A surface that mixes acidic, basic and nonpolar side chains poses a chemical problem: a binder has to cover the nonpolar patches without burying charged groups that have no partner. The site considered here is such a surface, formed by strands, loops and a helix of an Apple domain-containing protein from Pseudomonadota. The binder is a nanobody (VHH).

Target sequence, possibly a single domain of the protein: MIKTFKYSILGALLITIPAFSADMVFEKKENILLKGKISTVKTSKKFRNLEACQALCESRSSCAAFTLDTSKGSCTILKNVSKEVSSSNATSGIKQ

Starting nanobody: EVQLVESGGGVVQPGGSLRLSCAASGFRFSLLTMYWYRQAAGIERELIASISSLGSTKYVDSVKGRFTISRDNSENTMYLQMNSLRAEDTGLYYCARHVLRASRGGGPKTYWGQGTLVTVSS

Numbering is sequential along each chain and follows no antibody scheme. All structures and binding outcomes here come from computer prediction, and none is measured experimentally. Each mutant is made from, and compared with, the best design so far, called the reference.

## Mutant 1

Q: What does His98Ser, in the nanobody's CDR3, do to binding?

A: It is predicted to weaken binding. His98 forms a backbone-to-backbone hydrogen bond with target Lys28, and with serine the complex cannot be modelled reliably. Serine has the same backbone groups, so the histidine ring may help hold them in position.

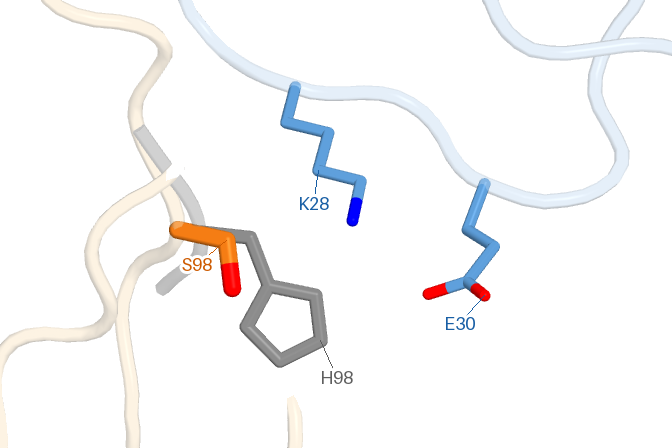
His98Ser near target Lys28 and Glu30, with the old side chain in gray, the new one in orange and target residues in blue. The close-ups each come from a single predicted structure, whose polar contacts are dashed; the text follows the consensus of the predictions, so the two can differ.

## Mutant 2

Q: How does Leu100Phe, also in CDR3, fare?

A: It underperforms in silico. Leu100 pairs its backbone with target Phe26 and rests against target Lys28 and Leu50, whereas the mutant has no dependable binding geometry. Both side chains are hydrophobic, which suggests that size or shape matters here.

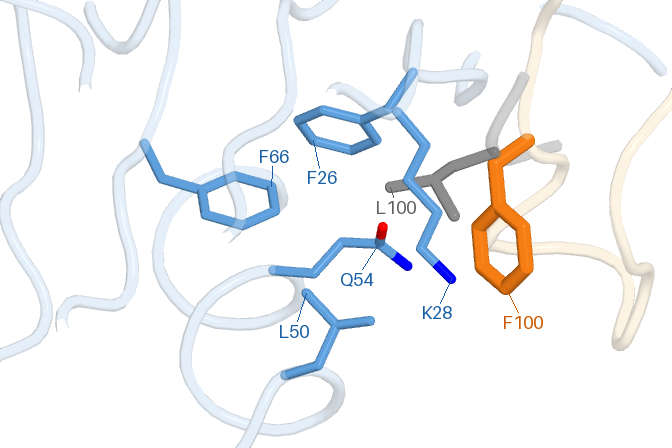
Leu100Phe among target Phe26, Lys28, Leu50, Gln54 and Phe66.

## Mutant 3

Q: Arg104Ile trades a CDR3 charge for a branched hydrocarbon. What follows?

A: Predicted affinity decreases. Arg104 only grazes target Ala19, and the mutant's placement is uncertain. So slight a contact does not explain the loss.

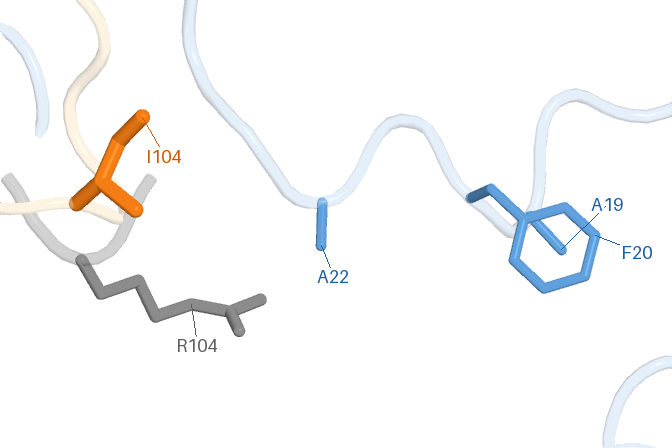
Arg104Ile near target Ala19, Phe20 and Ala22.

## Mutant 4

Q: What is the effect of Lys58Asp, a charge reversal in CDR2?

A: The change is predicted to weaken binding. Lys58 lies at the interface rim, brushing target Asn31 and Ser86, and the mutant gives no trustworthy complex. These contacts leave the cause open.

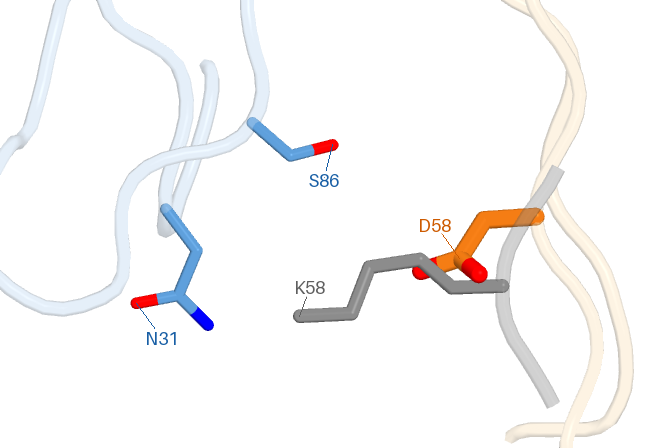
Lys58Asp beside target Asn31 and Ser86.

## Mutant 5

Q: How does Arg101Asn in CDR3 compare with the reference?

A: It underperforms in silico, so the starting design remains the reference. The backbone of Arg101 hydrogen-bonds to target Gln54, while the contacts of asparagine cannot be assigned with confidence. Arginine's length or charge may support this stretch of loop.

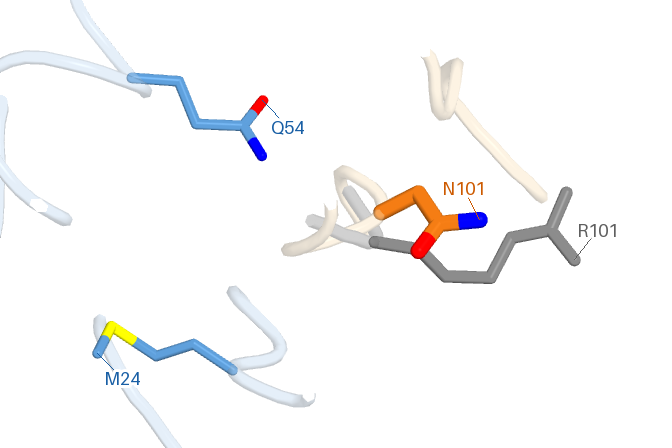
Arg101Asn, laid onto the earlier design's pose, with target Met24 and Gln54.

## Mutant 6

Q: Ala102Lys puts a long, charged side chain into CDR3. What happens?

A: Predicted affinity increases, and this mutant becomes the reference. Ala102 pairs its backbone with target Met24, whereas Lys102 only skims target Gln54 and Glu58. Elsewhere, binder Tyr35 and His98 gain hydrogen bonds to target Glu30, and binder Ser103 settles against target Gln54. The benefit may come from an adjusted fit that gives the Glu30 carboxylate polar partners.

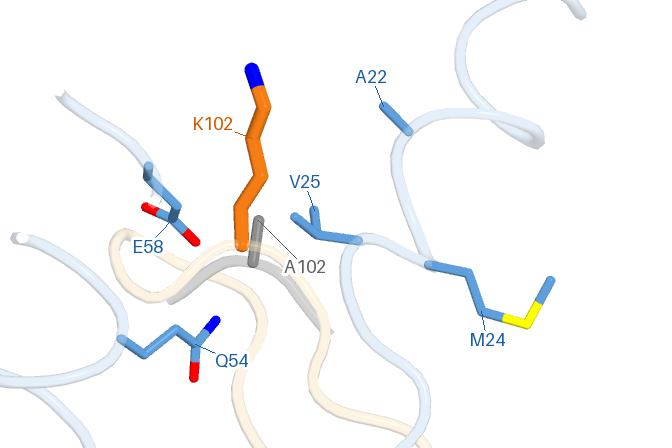
Ala102Lys with target Ala22, Met24, Val25, Gln54 and Glu58.

## Mutant 7

Q: With Ala102Lys carried forward, what does Lys109Tyr in CDR3 do?

A: It is predicted to weaken binding. Neither side chain keeps a stable contact with the target, yet binder Tyr35 and His98 lose their hydrogen bonds to target Glu30. The effect seems indirect, perhaps acting through the shape of CDR3.

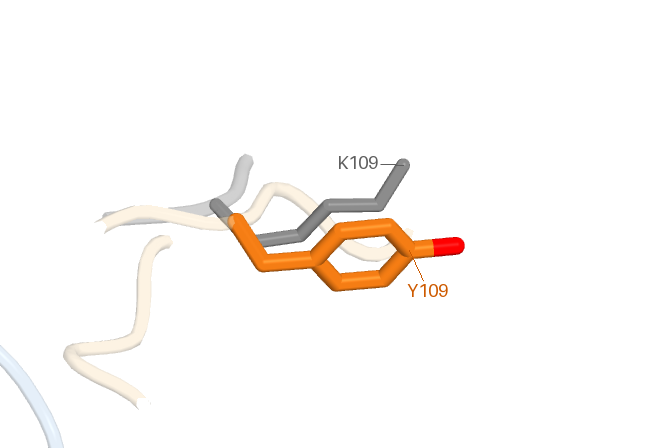
Lys109Tyr, with no target residue close enough to be drawn.

## Mutant 8

Q: What comes of Leu31His in CDR1?

A: Predicted affinity decreases. In the current reference, Leu31 makes only glancing contact with target Glu27 and Lys29. The more polar histidine leaves the docking uncertain, and the contacts offer no clear reason.

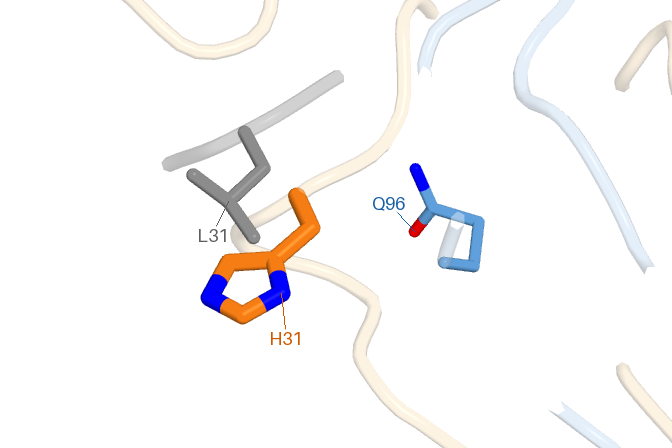
Leu31His near target Gln96.

## Mutant 9

Q: How does an acidic side chain, Leu31Asp, fare at that position?

A: The mutant underperforms in silico. Asp31 lightly touches target Glu27 and Gln96, in place of Glu27 and Lys29. Binder Thr33 gains backbone and side-chain hydrogen bonds to target Glu27, but binder Arg97 loses its salt bridge to that residue. The hydrogen bonds from binder Tyr35 to target Glu30 and from binder Ser53 to target Glu84 also disappear. A carboxylate near Glu27 may repel it and disturb the wider polar network.

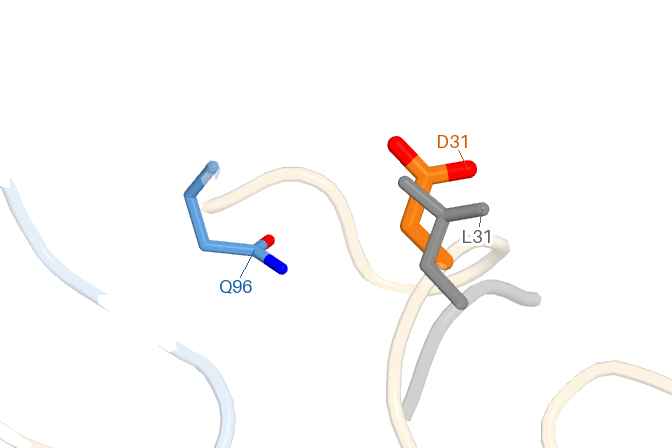
Leu31Asp near target Gln96.

## Mutant 10

Q: Arg101Phe brings an aromatic ring into CDR3. What is the result?

A: Predicted affinity decreases sharply. The reference has a hydrogen bond from the Arg101 backbone to target Gln54, while the mutant cannot be placed reliably. Asparagine and phenylalanine both lack arginine's charge and flexible reach, so either property could matter.

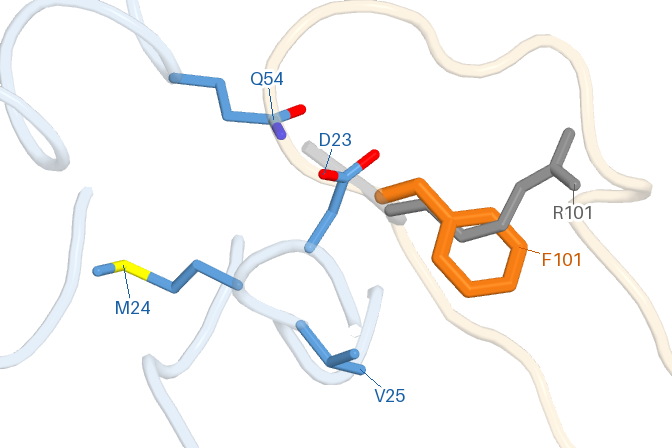
Arg101Phe with target Asp23, Met24, Val25 and Gln54.

## Mutant 11

Q: What does Leu100Asn, a polar replacement of similar size, do?

A: It is predicted to weaken binding greatly. Leu100 keeps its backbone pairing with target Phe26 and now nestles among target Phe26, Lys28, Leu50, Gln54 and Phe66. No convincing complex emerges with asparagine, whose amide probably pays a price for leaving water to enter this largely nonpolar pocket.

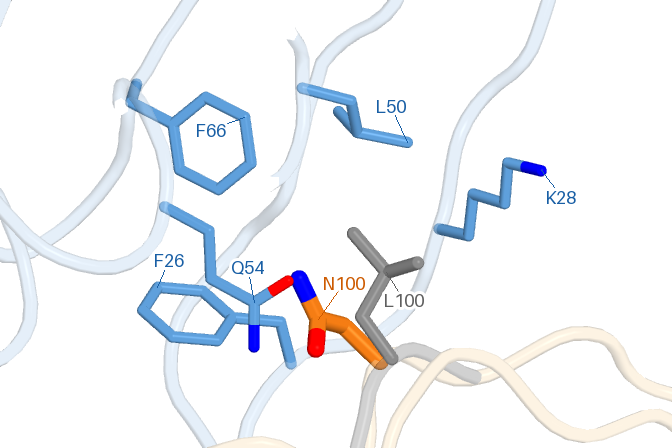
Leu100Asn, laid onto the earlier design's pose, among target Phe26, Lys28, Leu50, Gln54 and Phe66.

## Mutant 12

Q: Leu31Phe enlarges a hydrophobic CDR1 residue. How does it compare?

A: It underperforms in silico. Leucine's faint contacts with target Glu27 and Lys29 give way to an uncertain arrangement. Histidine, aspartate and phenylalanine all fall short, so leucine may suit the conformation of CDR1 itself.

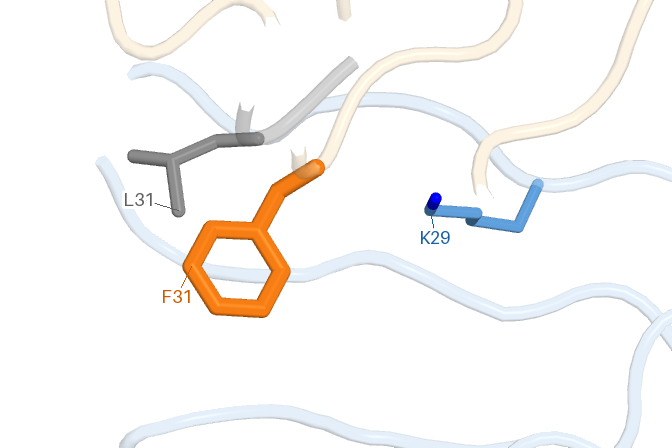
Leu31Phe beside target Lys29.

## Mutant 13

Q: What does Leu100Phe do now that the reference carries Ala102Lys?

A: Predicted affinity decreases steeply. Leucine fills the pocket by target Phe26, Leu50 and Phe66, while phenylalanine again yields no reliable complex. Together with Leu100Asn, this suggests that the pocket selects for both nonpolar character and shape.

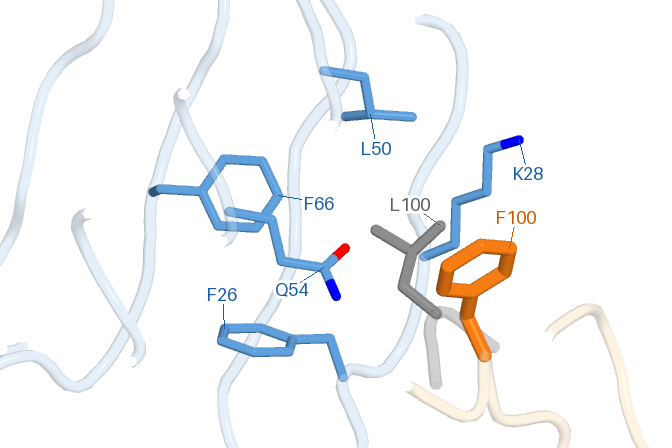
Leu100Phe with target Phe26, Lys28, Leu50, Gln54 and Phe66.

## Mutant 14

Q: How does Tyr111Val, at the end of CDR3, fare?

A: It outperforms the reference in silico and is carried forward. Neither tyrosine nor valine holds a persistent target contact at this stage, so the contacts do not account for the gain. A smaller side chain might let the loop settle more easily.

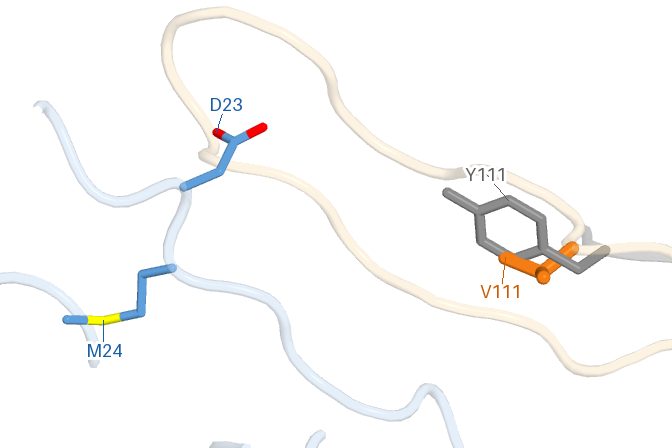
Tyr111Val near target Asp23 and Met24.

## Mutant 15

Q: What does Lys109Tyr do on the Ala102Lys + Tyr111Val reference?

A: The change is predicted to weaken binding markedly. Position 109 has no lasting target contact before or after, but binder His98 loses its packing against target Lys28 and its hydrogen bond to target Glu30. That bond is lost on both backgrounds, consistent with an indirect role for lysine in positioning CDR3.

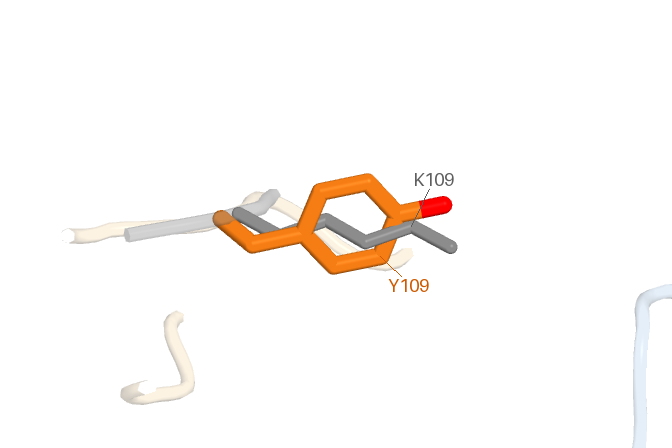
Lys109Tyr, with the old binder laid onto the new pose and no target residue near enough to be drawn.

## Mutant 16

Q: Thr33Asn replaces a CDR1 hydroxyl with an amide. What happens?

A: Predicted affinity increases substantially, and the change is kept. Thr33 scarcely reaches target Lys29 in the reference, whereas Asn33 lies against it and hydrogen-bonds to the backbone of target Glu30. Binder Leu54 also gains packing with target Ser86, as does binder Arg101 with target Met24. The amide extends farther than the hydroxyl, which plausibly lets it reach the target backbone and tighten the surrounding fit.

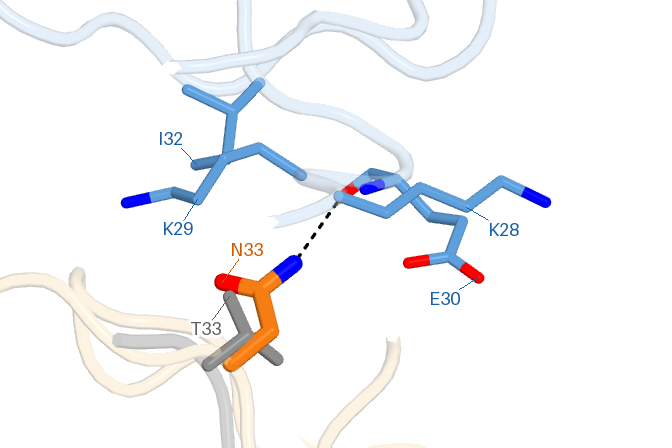
Thr33Asn with target Lys28, Lys29, Glu30 and Ile32.

## What the target wants

The best design overall is Thr33Asn + Ala102Lys + Tyr111Val. It far outperforms the starting nanobody in silico, and its interface is predicted with confidence.

Final nanobody: EVQLVESGGGVVQPGGSLRLSCAASGFRFSLLNMYWYRQAAGIERELIASISSLGSTKYVDSVKGRFTISRDNSENTMYLQMNSLRAEDTGLYYCARHVLRKSRGGGPKTVWGQGTLVTVSS

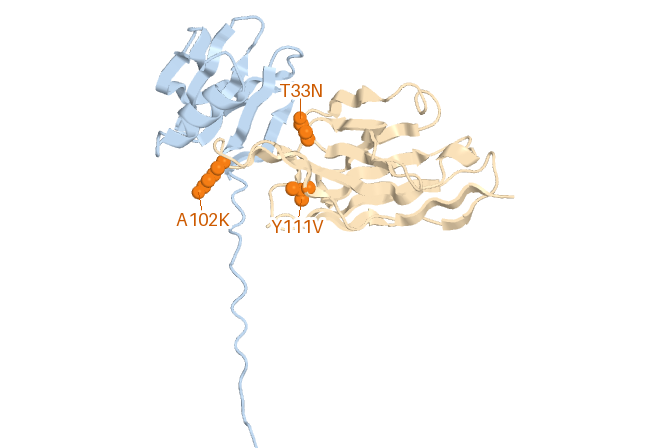
The whole final complex, with the target in pale blue, the binder in pale orange and the side chains that differ from the start as orange spheres.

The predictions favor a CDR3 that pairs its backbone with the target's Asp23 to Lys28 stretch, through binder His98, Leu100 and Lys102. Position 100 calls for a medium-sized aliphatic side chain, with leucine fitting by target Phe26, Leu50 and Phe66. Long, basic side chains are favored at binder positions 101, 102 and 109, and valine over tyrosine at 111. In the final model, binder Val99, Arg101, Lys109 and Val111 gather around target Met24, while binder Leu54 covers target Ile32 and Glu84 to Ser86.

Around this core, the predictions favor polar partners for the target's charged residues. Binder Asn33, Tyr35 and His98 engage target Glu30, binder Arg97 pairs with target Glu27, binder Ser53 bonds to target Lys29 and Glu84, and binder Ser103 bonds to target Glu58. Of these binder positions, only 33 and 98 are tested by a change.

The predictions disfavor phenylalanine or asparagine at binder positions 100 and 101, serine at 98 and tyrosine at 109. They also favor keeping binder Leu31, Lys58 and Arg104, since a residue that makes little contact with the target is not necessarily free to change.